The target is a DNA-binding MarR family transcriptional regulator from Actinopolyspora.

Target sequence: MTGTANVPDGVETSARRWREQRPDLDVSPLAVTGGLATASRRIEERLRVVLNEHGLNGWEFDVLATLRTNGEPYEMCPGTIGGHLSVSNSTMTNRINRLESSGLVERHFSPQNRRIIIVRLTERGFEVADRAMSSYLAESKNAIGALSSAEVDQLCGLLRKLNAGVPTTAD

Starting minibinder sequence: MSEKELVPELMDEFEIYDAELMNGEMSPEEFLEFMKKWLKIFGIKSEEELKEFVKKYPEARVFLRSVRLFLRNEDFKEKMFQ

Every structure and every effect on binding described here is a computational prediction, not a measurement.

The first candidate changes binder asparagine 23 to aspartate and leucine 69 to arginine. In the starting design, our initial parent, Asn23 on helix 1 touches target Asn89, and Leu69 on helix 4 lies against target strand residues Arg107, His108, Phe109 and Ile117. The outcome is a predicted loss of binding, so the parent stays. Asp23 still meets target Asn89. Arg69 gains a salt bridge to target Glu100 but leaves Ile117 and brings its charge close to Arg107. That repulsion may outweigh the gain, although either substitution could be responsible.

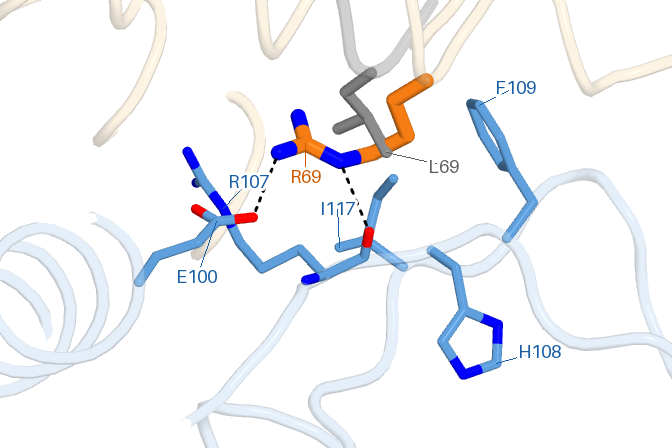
Leucine 69 to arginine, with the old side chain in gray, the new one in orange, and target Glu100, Arg107, His108, Phe109 and Ile117 in blue. Throughout, dashed lines are the polar contacts of just the one model drawn; the text goes by what most predictions agree on, which may be fewer bonds.

Next come valine 62 to asparagine and asparagine 73 to valine. Binder Val62 has no consistent partner, while Asn73, in a loop, touches target Phe109. Predicted affinity stays about level, and neither substitution is kept. Asn62 reaches target Asn97 and Val73 adds target Arg114, but contacts made by binder Leu69 and Asp75 slip away, so gains and losses may cancel.

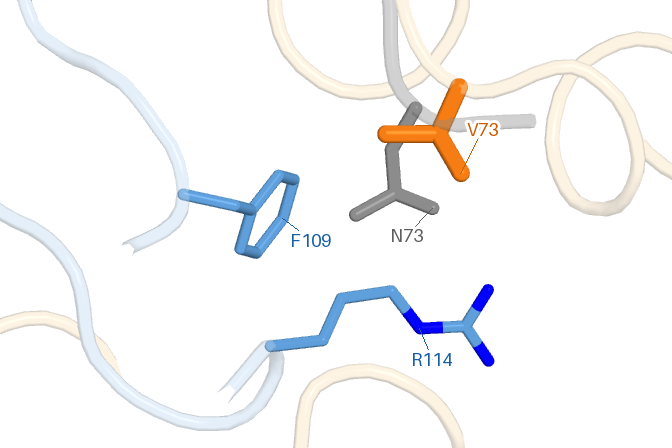
Asparagine 73 to valine, beside target Phe109 and Arg114.

Now take serine 27 to tryptophan with leucine 69 to glutamine. Binder Ser27 only grazes target Arg115 from a loop, whereas Leu69 covers the target's strands. This candidate is a far weaker predicted binder than the parent and is dropped. It cannot be placed reliably on the target, so there are no new contacts to read. Added bulk in the loop or added polarity against the strands could each be at fault.

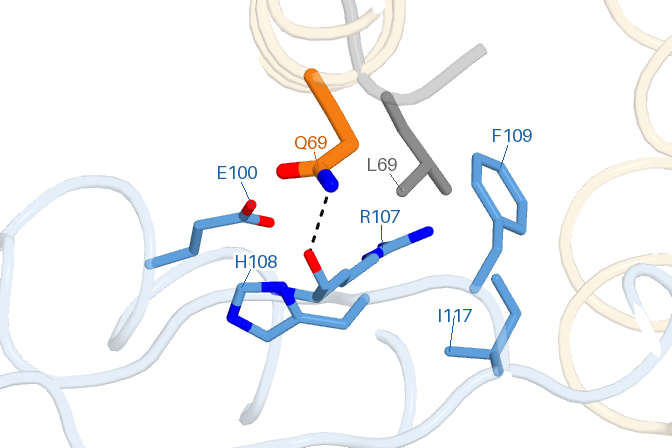
Leucine 69 to glutamine, with target Arg107, His108, Phe109 and Ile117.

Another candidate pairs leucine 21 to proline with arginine 65 to lysine. Binder Leu21 rests on target Ile117, and Arg65 lies against target Glu100 and hydrogen-bonds to Ser101. The variant is predicted to bind far less strongly than the parent, with no dependable binding arrangement, and is discarded. Proline lacks the backbone hydrogen that a helix uses, so distortion of helix 1 is plausible, but the lysine is not tested separately.

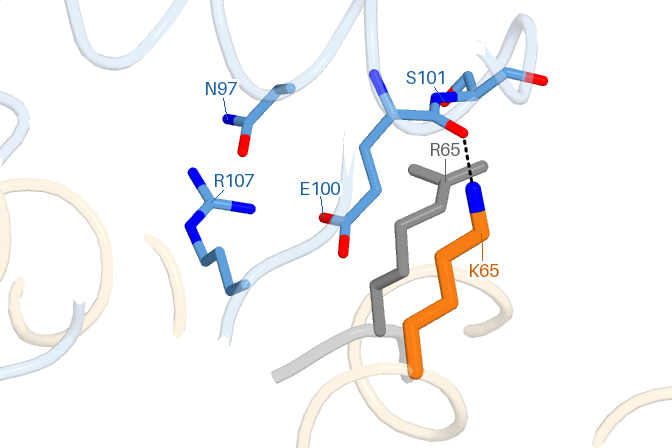
Arginine 65 to lysine, near target Asn97, Glu100, Ser101 and Arg107.

Consider phenylalanine 70 to leucine together with phenylalanine 76 to lysine. Both of these binder rings sit against target Phe109. With the substitutions in place, the binder is expected to hold far more loosely, so the parent stands. The new complex is too uncertain to inspect, but removing both rings probably strips nonpolar cover from the target's phenylalanine.

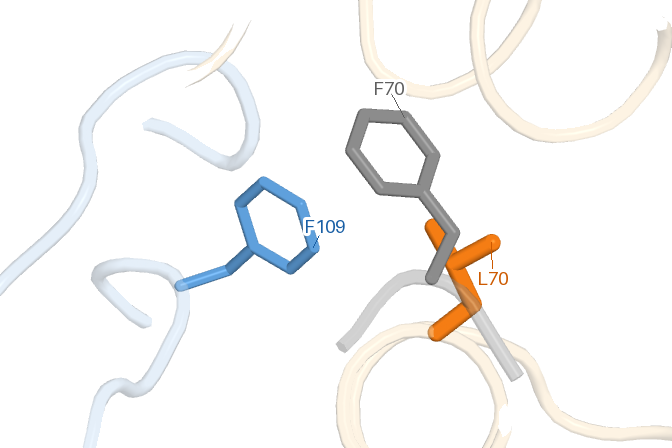
Phenylalanine 70 to leucine, next to target Phe109.

We turn to proline 28 to isoleucine and leucine 69 to valine. Binder Pro28, on helix 2, touches target Phe109 and Arg115, and Leu69 also contacts that phenylalanine. Predicted affinity decreases sharply, and the pair is set aside. No trustworthy placement emerges. Both replacements are hydrophobic, which suggests that shape matters at one or both positions.

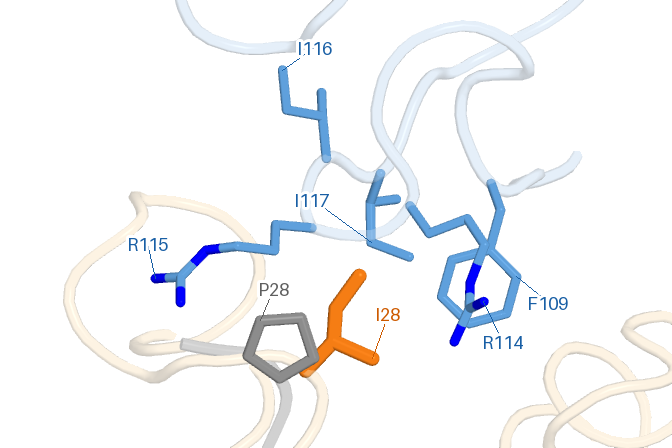
Proline 28 to isoleucine, with target Phe109, Arg114, Arg115 and Ile117.

The next candidate carries only alanine 19 to aspartate. Binder Ala19, on helix 1, just brushes target Thr93. The outcome is a predicted gain in binding, and this candidate becomes the parent. Asp19 hydrogen-bonds to target Thr93 and touches Ser90. Binder Met22 also settles against that threonine, although Glu29 loses its salt bridge to target Arg114. The carboxylate likely helps by giving the threonine hydroxyl a partner that a methyl group cannot supply.

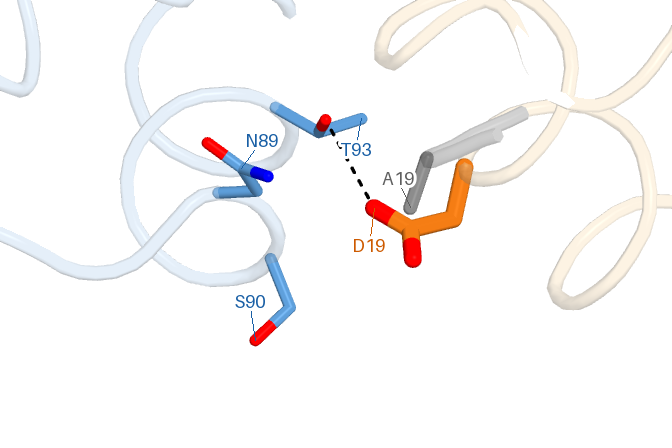
Alanine 19 to aspartate, facing target Asn89, Ser90 and Thr93.

On this parent, change arginine 65 to aspartate, replacing the side chain that meets target Glu100 and Ser101. Computed affinity falls steeply, and the arginine is retained. The binder has no well-defined position on the target, but a reasonable inference is that a negative charge here is repelled by target Glu100.

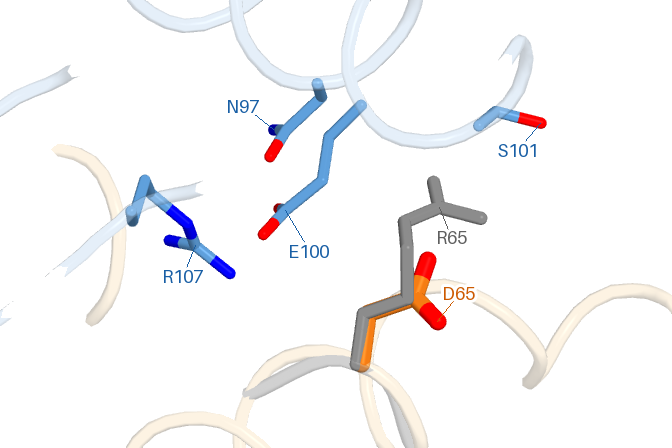
Arginine 65 to aspartate, laid onto the parent's pose near target Asn97, Glu100, Ser101 and Arg107.

Leucine 69 to glutamine now appears alone, at the position touching target Arg107, His108, Phe109 and Ile117. The candidate is a far weaker predicted binder than the parent and is rejected. Again the complex is unresolved, but this time the loss belongs to a single substitution. The patch seems to need leucine's nonpolar shape, and burying an amide there would cost hydrogen bonds to water.

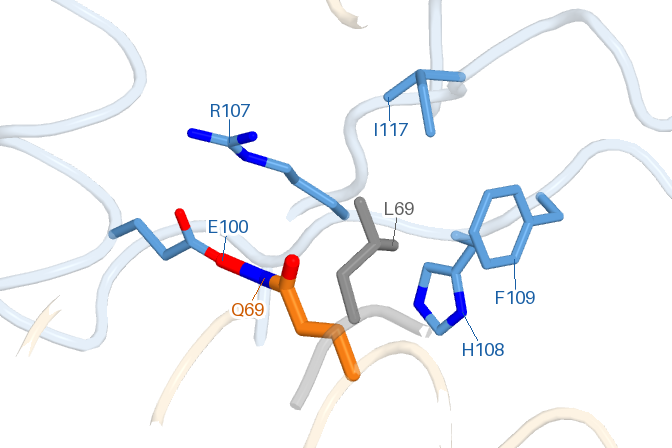
Leucine 69 to glutamine, among target Glu100, Arg107, His108, Phe109 and Ile117.

Next, aspartate 18 to asparagine comes with arginine 61 to glutamine. Binder Asp18 hydrogen-bonds to target Asn97 and forms a salt bridge with Arg107, while binder Arg61 makes no lasting contact. The variant is predicted to bind more strongly than the parent, and both substitutions carry forward. Asn18 hydrogen-bonds to target Arg107, Gln61 remains unpartnered, and binder Glu29 and Phe76 pick up target Arg114. The salt bridge at position 18 thus appears dispensable. Removing Arg61 might ease the approach to an arginine-rich surface, but the contacts do not show which substitution helps.

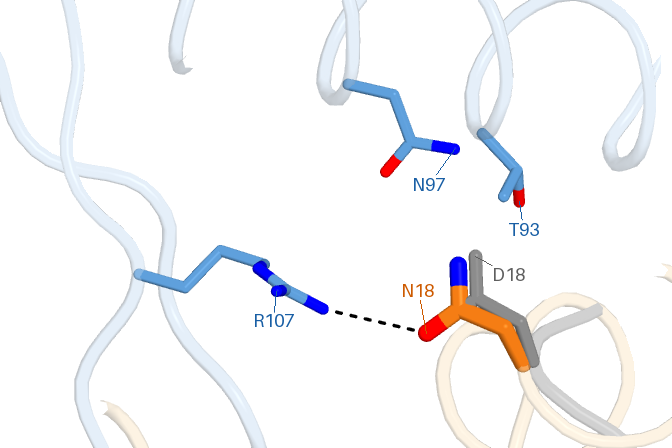
Aspartate 18 to asparagine, with target Thr93, Asn97 and Arg107.

Now combine leucine 6 to glutamate with asparagine 73 to serine. Binder Leu6 has no regular contact with the target, and Asn73 touches target Phe109. With these substitutions the binder is expected to bind more tightly, and it becomes the parent. Ser73 keeps the same partner, Glu6 finds none, and binder Glu29 and Phe76 let go of target Arg114. The contacts do not explain this gain.

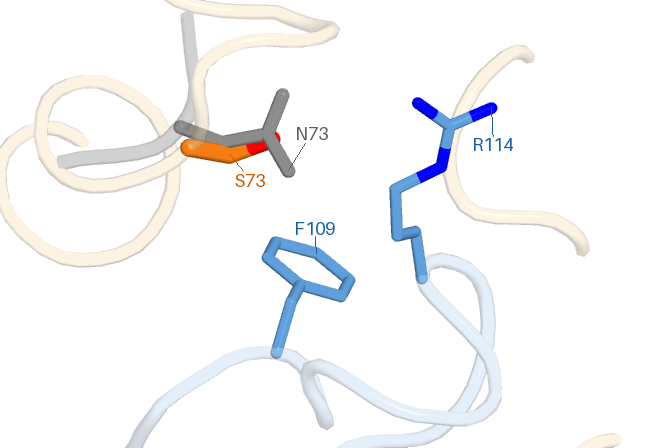
Asparagine 73 to serine, beside target Phe109 and Arg114.

Take leucine 21 to valine and methionine 80 to isoleucine. Binder Leu21 leans on target Ile117, while Met80 sits in a loop without a stable partner. Predicted affinity decreases, and the parent is unchanged. Val21 still touches target Ile117, and Ile80 adds no contact. Valine is shorter and less suited to a helix than leucine, which may matter, though the contacts give no clear cause.

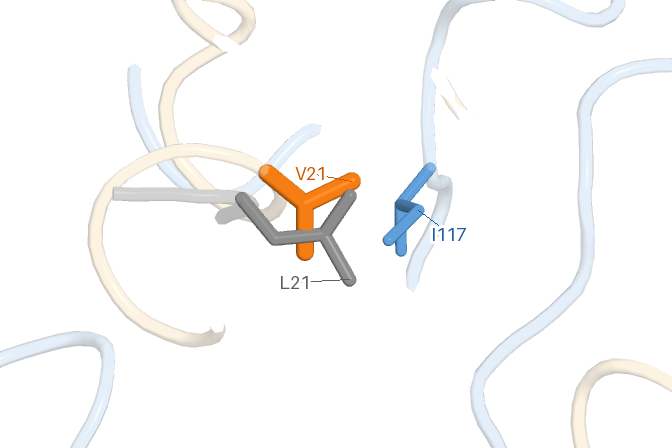
Leucine 21 to valine, against target Ile117.

Another candidate changes arginine 65 to methionine and leucine 69 to aspartate. Binder Arg65 lies along target Glu100 and Ser101, with Leu69 one helical turn away on the target's strands. The outcome is a large predicted loss of binding, and neither substitution is kept. No reliable complex is obtained. Burying a carboxylate where even glutamine is poorly tolerated is a likely cause, while the methionine's share is unknown.

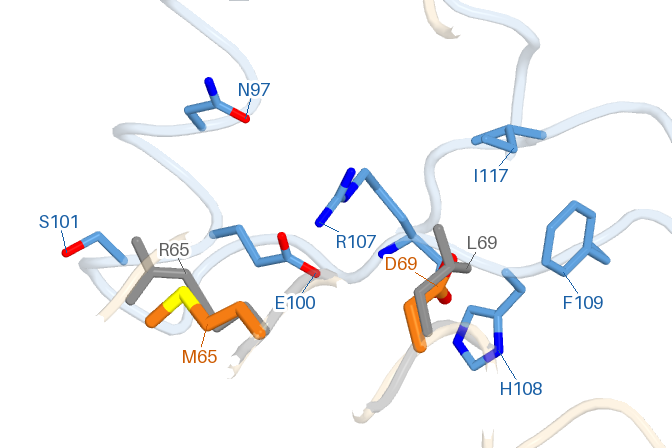
Arginine 65 to methionine and leucine 69 to aspartate, laid onto the parent's pose with target Glu100, Ser101, Arg107, Phe109 and Ile117.

Consider asparagine 23 to aspartate with aspartate 75 to glutamate. Binder Asn23 touches target Asn89, and loop residue Asp75 forms a salt bridge with target Arg114. Modelled affinity falls far below that of the parent, which stays. Asp23 keeps its contact, but Glu75 only skims target Arg114 and Arg115, and binder Asp19 loses its hydrogen bond to target Thr93. Either broken interaction could matter. Notice that conserving a charge need not conserve a salt bridge when side-chain length changes.

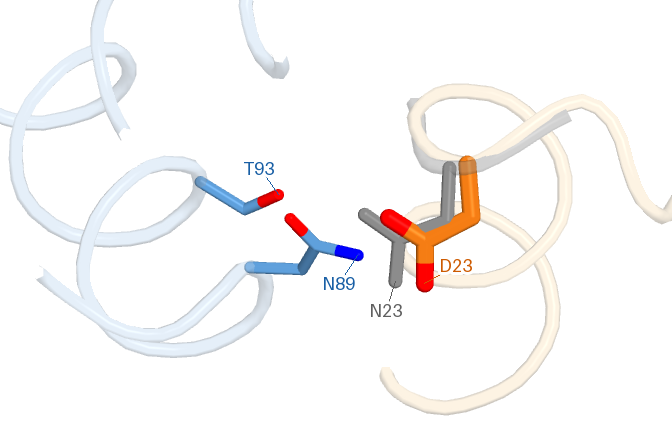
Asparagine 23 to aspartate, near target Asn89 and Thr93.

We move to glutamate 29 to tryptophan and phenylalanine 70 to methionine. Binder Glu29 pairs with the charge of target Arg115, and Phe70 rests on target Phe109. This candidate is a much weaker predicted binder and is dropped. Trp29 finds no lasting partner, while Met70 still reaches the target's ring. The missing salt bridge, a poorer fit from flexible methionine, or both may account for the loss.

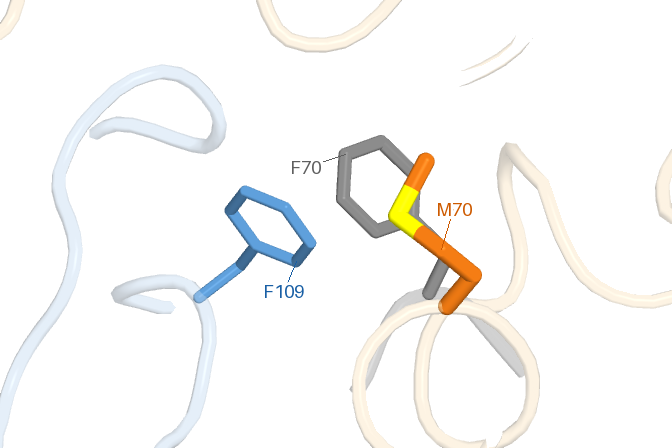
Phenylalanine 70 to methionine, next to target Phe109.

Next are glutamate 25 to lysine and arginine 65 to asparagine. Binder Glu25 is a loop residue with no persistent contact, and Arg65 touches target Glu100 and Ser101. The variant is predicted to bind more strongly and replaces the parent. Asn65 stays against target Glu100 and hydrogen-bonds to Ser101, which binder Gln61 now reaches too. Meanwhile binder Leu69 leaves target Ile117, and Ser73 leaves target Phe109. Position 65 apparently needs no positive charge when a neutral amide can bond to the serine. Lys25 makes no direct contact, but its contribution cannot be separated out.

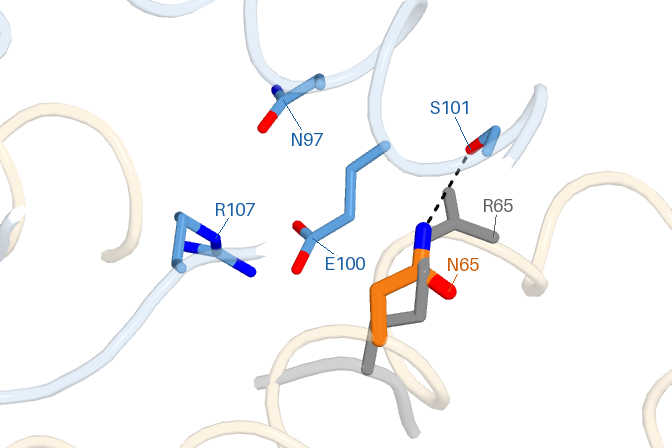
Arginine 65 to asparagine, with target Asn97, Glu100, Ser101 and Arg107.

Now take asparagine 18 to glutamine with leucine 69 to arginine. In this parent, Asn18 hydrogen-bonds to target Asn97 and Arg107, and Leu69 lies on target Arg107, His108 and Phe109. Once these substitutions are made, the binder is expected to bind far more loosely, so they are not kept. Its position on the target is uncertain. Arg69 may again be repelled by target Arg107, and the longer Gln18 may misalign its hydrogen bonds.

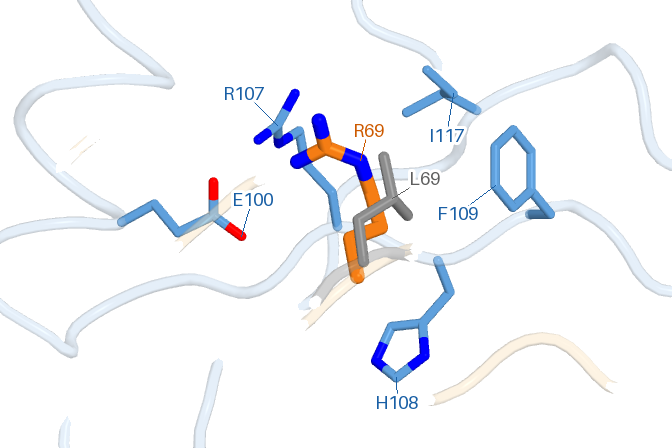
Leucine 69 to arginine, laid onto the parent's pose with target Glu100, Arg107, His108, Phe109 and Ile117.

The best design overall therefore carries leucine 6 to glutamate, aspartate 18 to asparagine, alanine 19 to aspartate, glutamate 25 to lysine, arginine 61 to glutamine, arginine 65 to asparagine and asparagine 73 to serine. It is predicted to bind far better than the starting design, and its interface is modelled with confidence.

Final sequence: MSEKEEVPELMDEFEIYNDELMNGKMSPEEFLEFMKKWLKIFGIKSEEELKEFVKKYPEAQVFLNSVRLFLRSEDFKEKMFQ

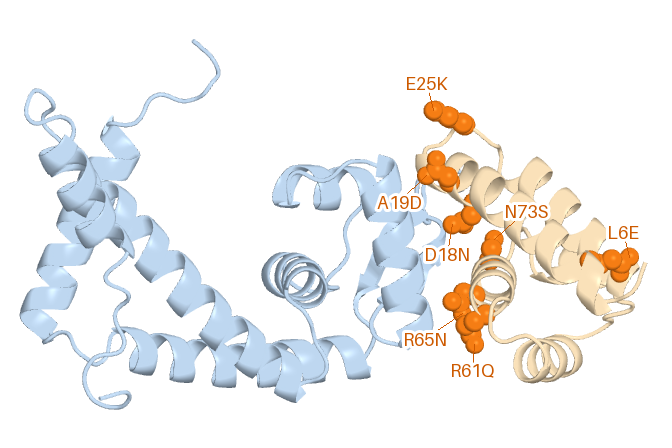
The whole final complex, with the target in pale blue, the binder in pale orange and the side chains that differ from the start as orange spheres.

The predictions favor a binder that covers the target's strands with well-fitted nonpolar side chains. Binder Leu69, Phe70, Phe76 and Pro28 gather around target Phe109, while Leu21 and Met22 meet target Ile117. The evidence is firmest for leucine at 69. The others change only alongside a second substitution or, for Met22, not at all.

Around this core, the predictions favor short polar side chains: aspartate at binder position 19 for target Thr93 and, from paired substitutions, asparagine at 18 for target Asn97 and Arg107 and at 65 for target Ser101. The best design also keeps Asp75 paired with target Arg114. Binder Ser66 bonds to target Arg107, and Arg72 to target Glu100 and Glu106, though neither position is varied.

The predictions most clearly disfavor glutamine at binder position 69 and aspartate at 65. With less certainty, they argue against a charge or a smaller side chain at 69, proline or valine at 21, aspartate at 23, glutamate at 75, and giving up the aromatic rings that face target Phe109.